# Nanobody variants against the ribosomal silencing factor RsfS

Target, RsfS from an unclassified Geomicrobium: MNNKELLKVAVQAADGKNAQNLMALDMKGISILADYFIIGHGGSVKQVQAIANEVKSMAEKAGAEVKRMEGYQEGRWVLVDLGDVVAHIFHEEDRLYYNIEKLWGEADQVEISQMLA

Starting nanobody, numbered sequentially along the chain: QVKLEESGGGLVQAGGSLRLSCAASGRTSSVRIMGWFRQTPGKERELVAAIATGYGLTHYADSVKGRFTISRDNAKSTVYLQMNSLKPEDTAVYYCAAFAIGRGHPYWGPGTQVTVSS

This is the structural model for those sequences.
Amino acid sequence: MNNKELLKVAVQAADGKNAQNLMALDMKGISILADYFIIGHGGSVKQVQAIANEVKSMAEKAGAEVKRMEGYQEGRWVLVDLGDVVAHIFHEEDRLYYNIEKLWGEADQVEISQMLA
Amino acid sequence: QVKLEESGGGLVQAGGSLRLSCAASGRTSSVRIMGWFRQTPGKERELVAAIATGYGLTHYADSVKGRFTISRDNAKSTVYLQMNSLKPEDTAVYYCAAFAIGRGHPYWGPGTQVTVSS
């Protein structure tokens, strides 16, 4: 499975659990560790955890290795490392208040609308 | 726990320069973003600059672009803010912040006063 197919799996998984303001970033040339980031949020700790679990579960079903998942217990900023794709799932309150995703605003966005059937 | 220690604040004339330092210690392995916020009385803290600890990506508030540079010492968990061409409007308490995976709120330093006289 190539990195674009893995991105699609992760995007569809996050969308399936109603991740909000979902976006994908092209990290090639910026990070040697990942090709794509996915950024989204949930409105509660439970929703953040559900999004992260779905990303993990759907990636595993597609044959990808989930290298790690950090921050799951707290449910405020969860990182799901799929290798070529890394998902960052935030709690809405923290995302909106700190607006820290602007750090990644210089990366090119990947069009994901066709992945969201 | 992550502890932040700031230094380098002070009084400087307009047009001058100052360099802030922030050393992070403790369990820093989950810290992925460090940055500087500033606050004037009666206002919320505002983001000034941020840097990703593993990727070299930086972000600056529009009001400081071209004048401030954030950088990181790769050998240490230390972040710097080089502030050039300082203006009276830059007068504020500057806070170091460290954002770690799992936390909703950053760890904060105690803040350092920067005062720019006209």
């Amino acid at each position: 499975m190539n990195n674009k197919e893995l991105l699609k799996v992760a995007v569809q998984a996050a969308d399936g659990k109603n991740a909000q303001n979902l976006m994908a970033l092209d990290m090639k040339g910026i990070s040697i560790l990942a090709d794509y980031f996915i950024i989204g949020h949930g409105g509660s700790v439970k929703q953040v955890q559900a999004i992260a679990n779905e990303v993990k579960s759907m990636a595993e079903k597609a044959g990808a290795e989930v290298k790690r998942m950090e921050g799951y217990q707290e449910g405020r900023w969860v990182l799901v490392d799929l290798g070529d794709v890394v998902a960052h799932i935030f709690h809405e309150e923290d995302r909106l208040y700190y607006n820290i995703e602007k750090l990644w605003g210089e990366a090119d966005q990947v069009e994901i609308s066709q992945m969201l059937a | 726990q992550v502890k932040l220690e700031e230094s380098g604040g002070g009084l400087v004339q307009a047009g001058g320069s100052l360099r802030l330092s922030c050393a992070a210690s403790g369990r820093t392995s989950s810290v992925r973003i460090m940055g500087w916020f500033r606050q004037t009385p009666g206002k919320e803290r505002e983001l000034v600059a941020a840097i990703a600890t593993g990727y070299g990506l930086t972000h600056y508030a529009d009001s400081v672009k071209g004048r401030f540079t954030i950088s990181r010492d790769n050998a240490k968990s230390t972040v710097y803010l080089q502030m050039n061409s300082l203006k009276p409007e830059d007068t504020a308490v500057y806070y170091c912040a460290a954002f770690a995976i799992g936390r909703g709120h950053p760890y904060w330093g105690p803040g350092t006063q920067v005062t720019v006289s006209s």

All structures and binding outcomes here are computed predictions, not experimental measurements.

## Gly102His/Arg103Phe

This CDR3 variant scores far below the starting nanobody, which remains the template for further replacements. Gly102 originally forms a backbone hydrogen bond with target Trp77, while Arg103 only grazes the target. The variant has no reliable binding pose, and the two effects cannot be separated.

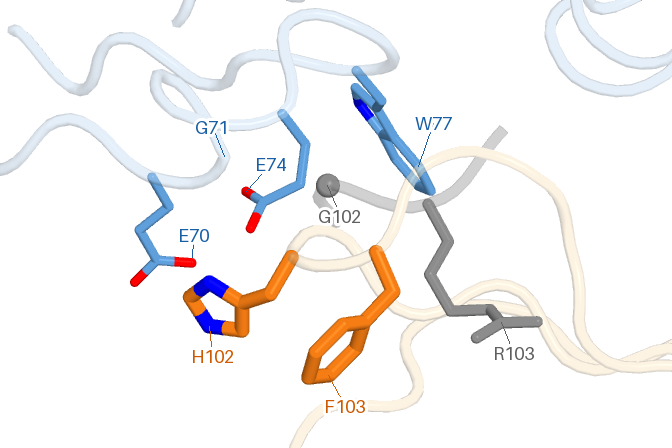
Gly102His/Arg103Phe near target Glu70, Glu74 and Trp77, with old side chains gray, new ones orange and target residues blue. These views use one predicted model apiece and draw its polar contacts as dashes; a bond that most other predictions lack is treated as absent in the text.

## Tyr55Asn/Leu57Phe

These CDR2 replacements are predicted to bind much more weakly. Asn55 loses the tyrosine's packing against target Ser31 and Phe37. Phe57 keeps target Ile30 and Trp104 but trades Leu103 for Ala107. Reduced nonpolar contact may explain the drop.

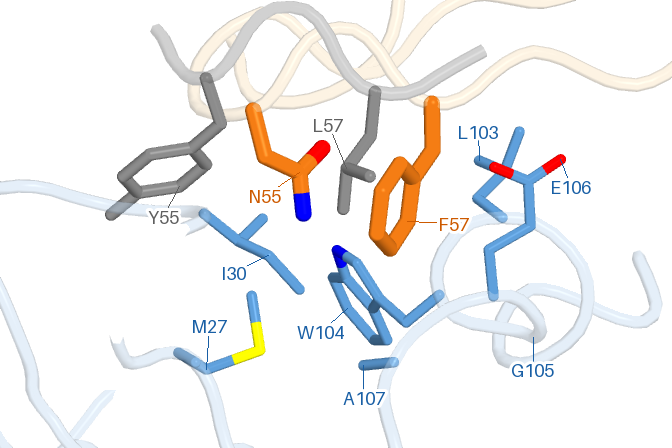
Tyr55Asn/Leu57Phe with target Met27, Ile30, Leu103 and Trp104.

## Ala50His

Ala50His, in CDR2, scores above the template and takes its place. Alanine just reaches target Leu103, whereas histidine also brushes Tyr98, Asn99 and Ile100. Elsewhere, binder Tyr55 gains a hydrogen bond to target Trp104, and binder His59 one to the target Lys102 backbone. Some packing is lost, and the benefit may be partly indirect.

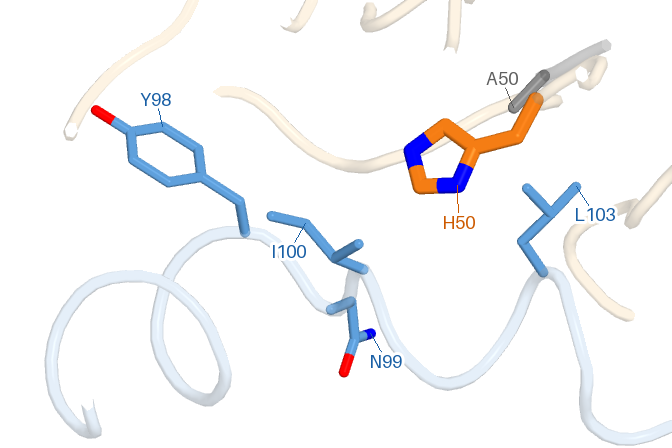
Ala50His beside target Tyr98, Asn99, Ile100 and Leu103.

## Tyr55Phe/Leu57Ser

Predicted binding is far worse with this pair, and no dependable pose emerges. Phe55 lacks the hydroxyl for bonding to target Trp104. Small, polar Ser57 replaces a leucine resting against target Ile30, Leu103 and Trp104, plausibly leaving that greasy patch uncovered.

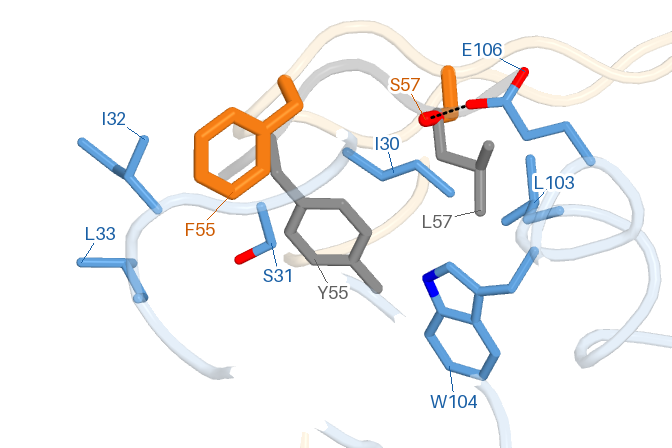
Tyr55Phe/Leu57Ser near target Ile30, Ser31, Leu103 and Trp104.

## Gly102Gln

On its own, Gly102Gln scores far below the template. The backbone hydrogen bond to target Trp77 disappears, and glutamine only skims Gly71, Glu74 and Trp77. Glycine's small size or flexibility probably lets the loop lie against this target strand.

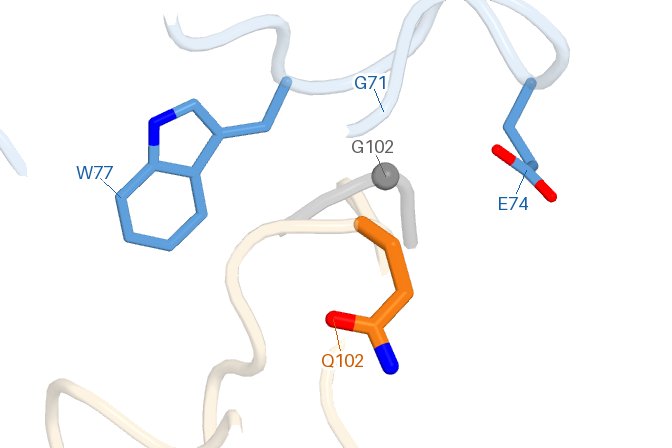
Gly102Gln beside target Gly71, Glu74 and Trp77.

## Leu57Phe/Thr58Asn

This CDR2 variant is predicted to bind more weakly. Phe57 keeps the leucine's partners and adds target Leu25, Met27 and Ala107, while position 58 stays peripheral. Binder Tyr55, however, loses its hydrogen bond to target Trp104. Broader contact does not ensure a better fit.

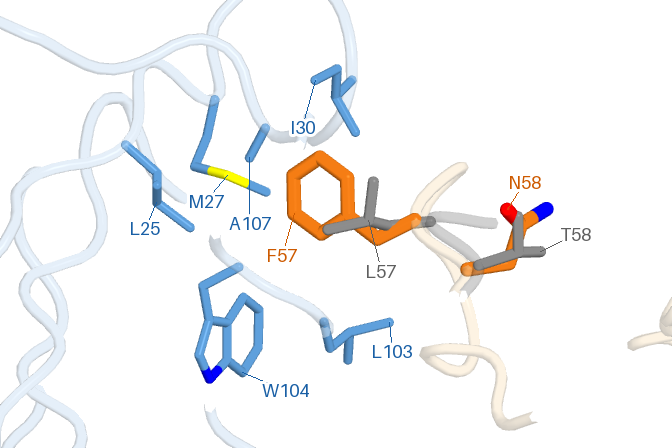
Leu57Phe/Thr58Asn with target Leu25, Met27, Ile30 and Trp104, the old binder overlaid on the new pose.

## His50Tyr/Tyr55Phe

His50Tyr/Tyr55Phe is predicted to bind more tightly and becomes the template. Where histidine made glancing contact, Tyr50 hydrogen bonds to the target Tyr98 backbone and leans on Ile100, which binder Ile33 also regains. Phe55 retains only target Ser31 and gives up the Trp104 bond. The contacts point toward position 50, though the paired change cannot establish that.

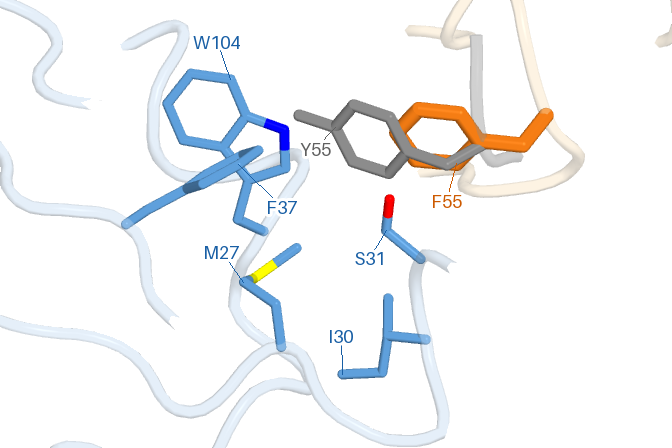
Tyr55Phe among target Met27, Ile30, Ser31, Phe37 and Trp104.

## Tyr50Ala

Returning position 50 to alanine scores far below the template. The bond to target Tyr98 and the packing against Ile100 both vanish, and small gains at binder Phe55 and His105 do not compensate. This isolates Tyr50 as an important contributor.

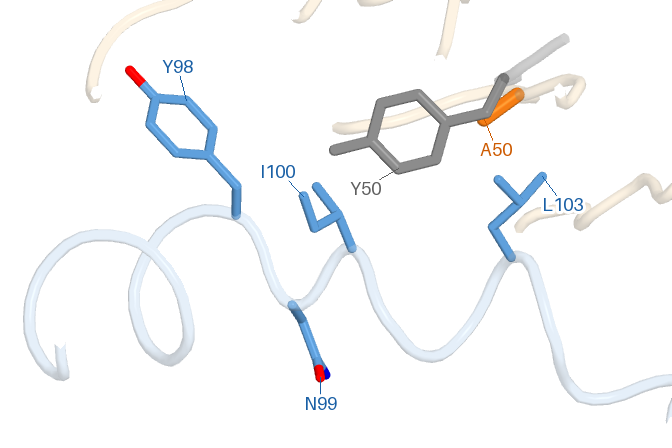
Tyr50Ala facing target Tyr98, Asn99, Ile100 and Leu103.

## Leu57Ile/Gly104Pro

The variant, altered in CDR2 and CDR3, is predicted to bind far worse and cannot be placed with confidence. Leu57 lay against target Ile30 and Leu103, and Gly104 lightly touched Arg76, Asp94 and Tyr98. Proline may restrict the loop, although isoleucine's different branching could also matter.

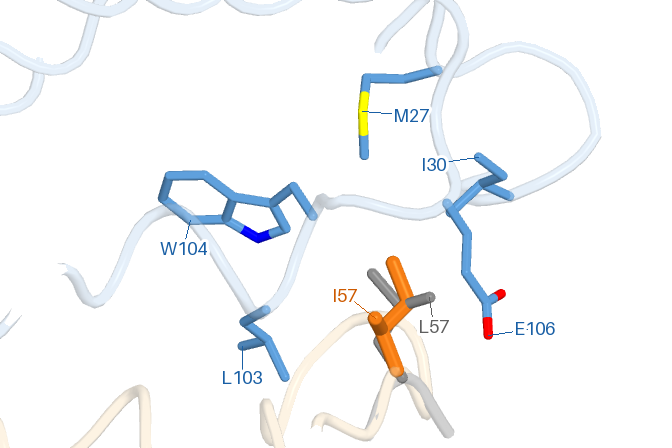
Leu57Ile near target Ile30, Leu103 and Trp104, overlaid on the template's pose.

## Tyr50Asn

With asparagine at position 50, predicted binding is weaker. Asn50 contacts target Leu103 in place of Tyr98 and Ile100, and binder Phe99 loses those same two partners. Asparagine can form hydrogen bonds, but it seems too short to stand in for tyrosine.

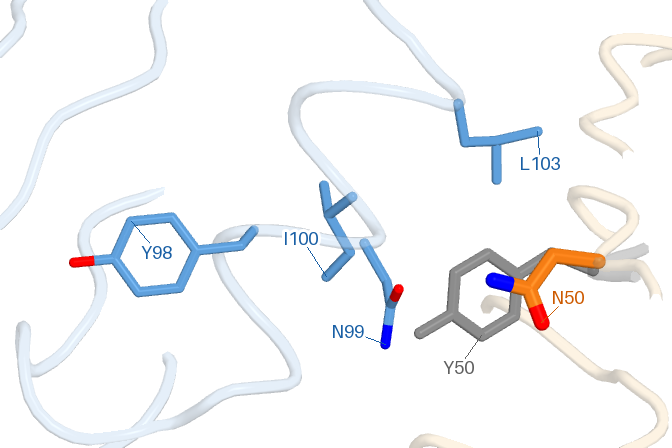
Tyr50Asn beside target Tyr98, Asn99, Ile100 and Leu103.

## His105Gly

His105Gly, in CDR3, scores below the template. Glycine makes a backbone hydrogen bond to target Asp94, but the histidine's packing against Tyr98 is gone. The ring contact appears to be worth more than the new bond.

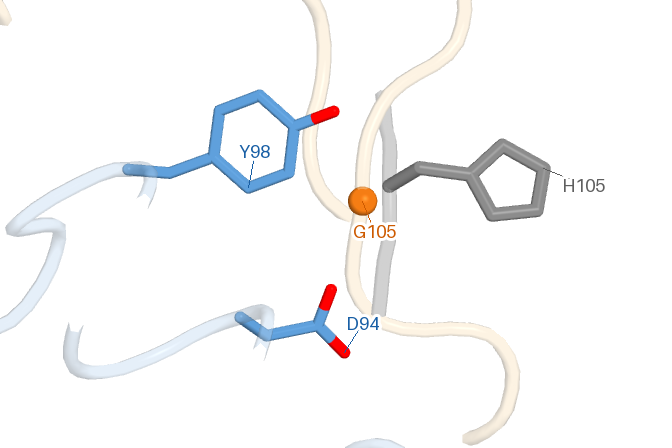
His105Gly with target Asp94 and Tyr98.

## Phe99Tyr/Pro106Glu

Much weaker binding is predicted for this CDR3 pair, which yields no trustworthy pose. Both original residues lie against target Tyr98, and Phe99 also meets Ile100. A hydroxyl or a charge may sit poorly on this nonpolar surface.

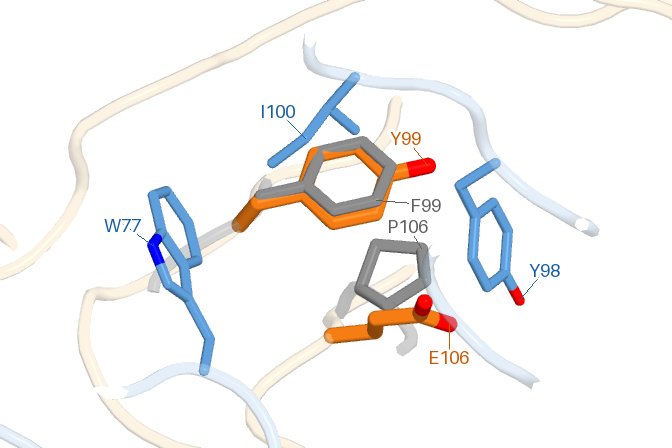
Phe99Tyr/Pro106Glu near target Trp77, Tyr98 and Ile100, overlaid on the template's pose.

## Gly104His

Gly104His scores far below the template, without a credible pose. The glycine has only marginal target contacts, so these do not explain the result. The loop may need glycine's backbone freedom or lack room for a ring, either of which would also fit the Gly104Pro variant.

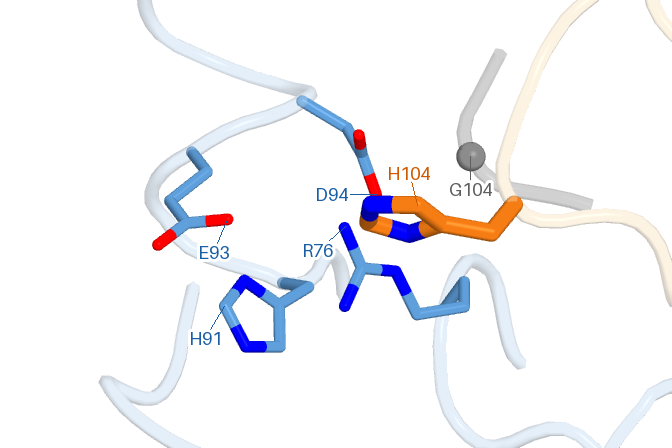
Gly104His near target Arg76, His91, Glu93 and Asp94, overlaid on the template's pose.

## Phe99Ile

Phe99Ile is predicted to bind better and is carried forward as the template. Isoleucine rests on target Trp77 instead of Tyr98 and Ile100. Binder Gly102 adds a backbone hydrogen bond to target Arg76, and binder His105 bonds to Asp94. In CDR2, Tyr50 picks up target Leu103 as Leu57 releases it. The smaller hydrophobic side chain may let CDR3 settle closer.

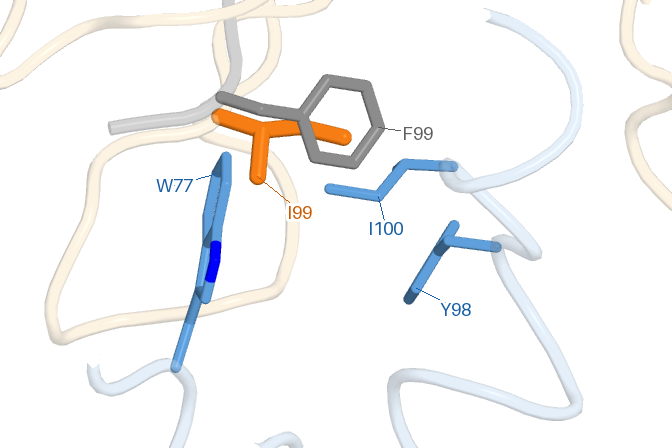
Phe99Ile among target Trp77, Tyr98 and Ile100.

## Pro106Met

Methionine at position 106 scores far below the template and leaves the pose unresolved. Pro106 sat against target Tyr98. Since methionine is also nonpolar, proline's compact shape or its hold on the backbone is probably what counts.

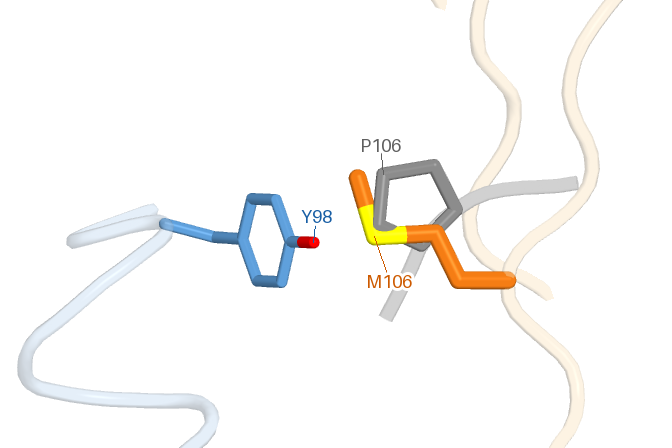
Pro106Met near target Tyr98, overlaid on the template's pose.

## Tyr50Asp/Pro106Leu

This combination is predicted to bind far more weakly, with no reliable pose. Aspartate puts a short, charged group where tyrosine bonded to target Tyr98 and covered Ile100 and Leu103. Leucine removes the proline beside target Tyr98. Single replacements at both positions score poorly, so either could be responsible.

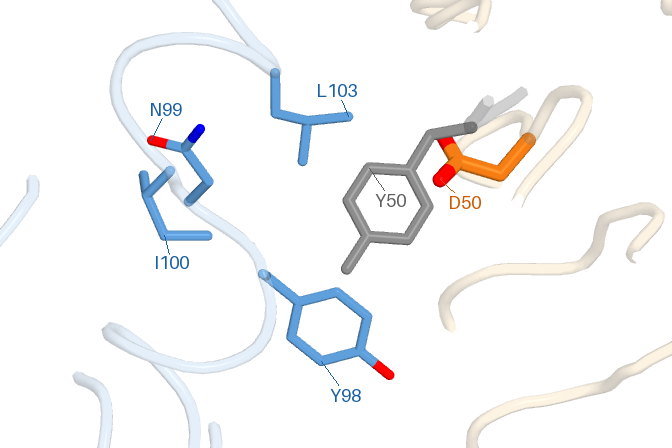
Tyr50Asp facing target Tyr98, Asn99, Ile100 and Leu103.

## Leu57Met

Leu57Met scores about level with the template, which keeps its leucine. Methionine contacts target Trp104 instead of Ile30, apparently an even exchange of hydrophobic partners.

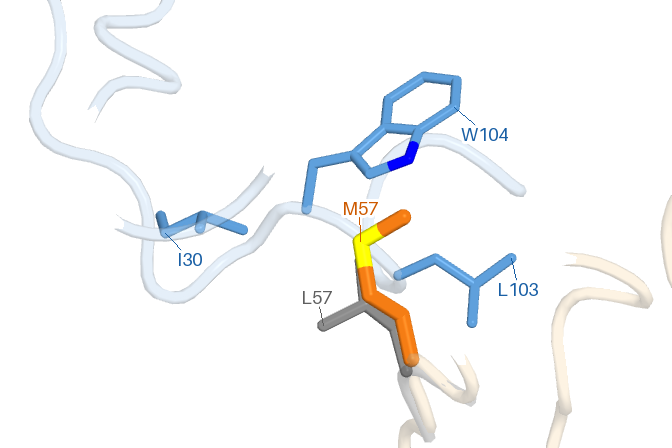
Leu57Met with target Ile30, Leu103 and Trp104.

## Ala52Arg/Arg103Leu

Predicted binding is far worse for this CDR2 and CDR3 pair, and its pose is uncertain. Ala52 grazed target Leu103, where a long, charged arginine may not fit. Leu103 in the binder removes a positive charge near target Glu74 and Asp94. Neither effect is isolated.

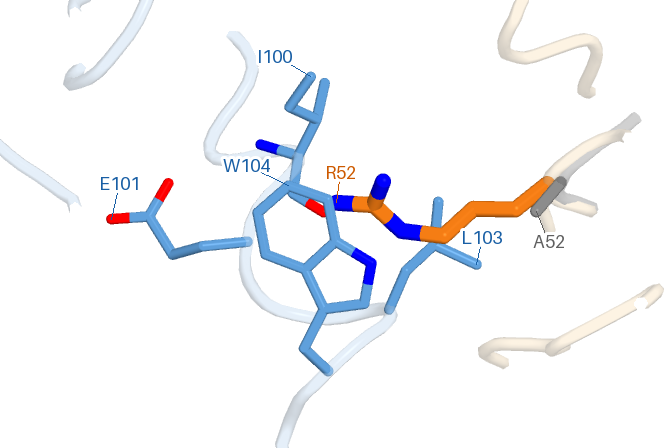
Ala52Arg near target Ile100, Glu101, Leu103 and Trp104, overlaid on the template's pose.

## The resulting design

The best design carries Ala50Tyr/Tyr55Phe/Phe99Ile. It scores far above the starting nanobody and has a confidently predicted interface.

Final sequence: QVKLEESGGGLVQAGGSLRLSCAASGRTSSVRIMGWFRQTPGKERELVAYIATGFGLTHYADSVKGRFTISRDNAKSTVYLQMNSLKPEDTAVYYCAAIAIGRGHPYWGPGTQVTVSS

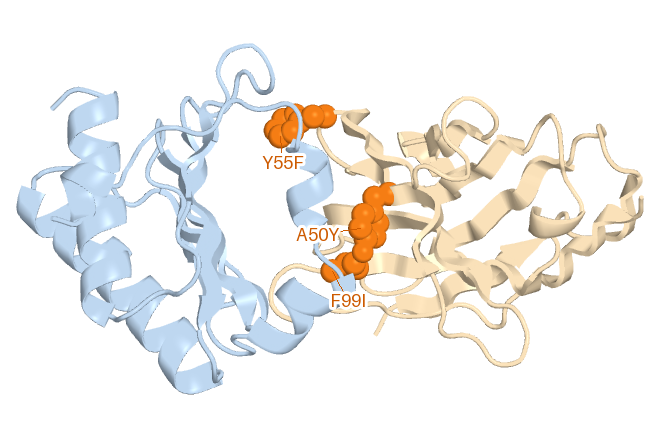
The final complex, with the target pale blue, the binder pale orange and side chains that differ from the start as orange spheres.

## What the predictions favor against RsfS

The predictions favor covering the target's aromatic and aliphatic surface at Trp77, Tyr98, Ile100 and Leu103, supported by hydrogen bonds to its backbone. Binder position 50 does best with tyrosine, which offers both packing and a hydroxyl. Position 99 prefers isoleucine to phenylalanine, and position 57 accepts leucine or methionine. Position 55 is aromatic in every template.

In CDR3, the models favor glycine at 102 for backbone pairing with target Arg76 and Trp77, glycine at 104, and His105 and Pro106 against target Tyr98. Binder Arg32 forms a salt bridge with target Glu70, Ile33 and Ile101 flank target Trp77, and His59 meets target Lys102 and Leu103, although none of these binder positions is varied here.

The changes to avoid, by these predictions, are short side chains at position 50, added bulk at either CDR3 glycine, and loss of His105 or Pro106.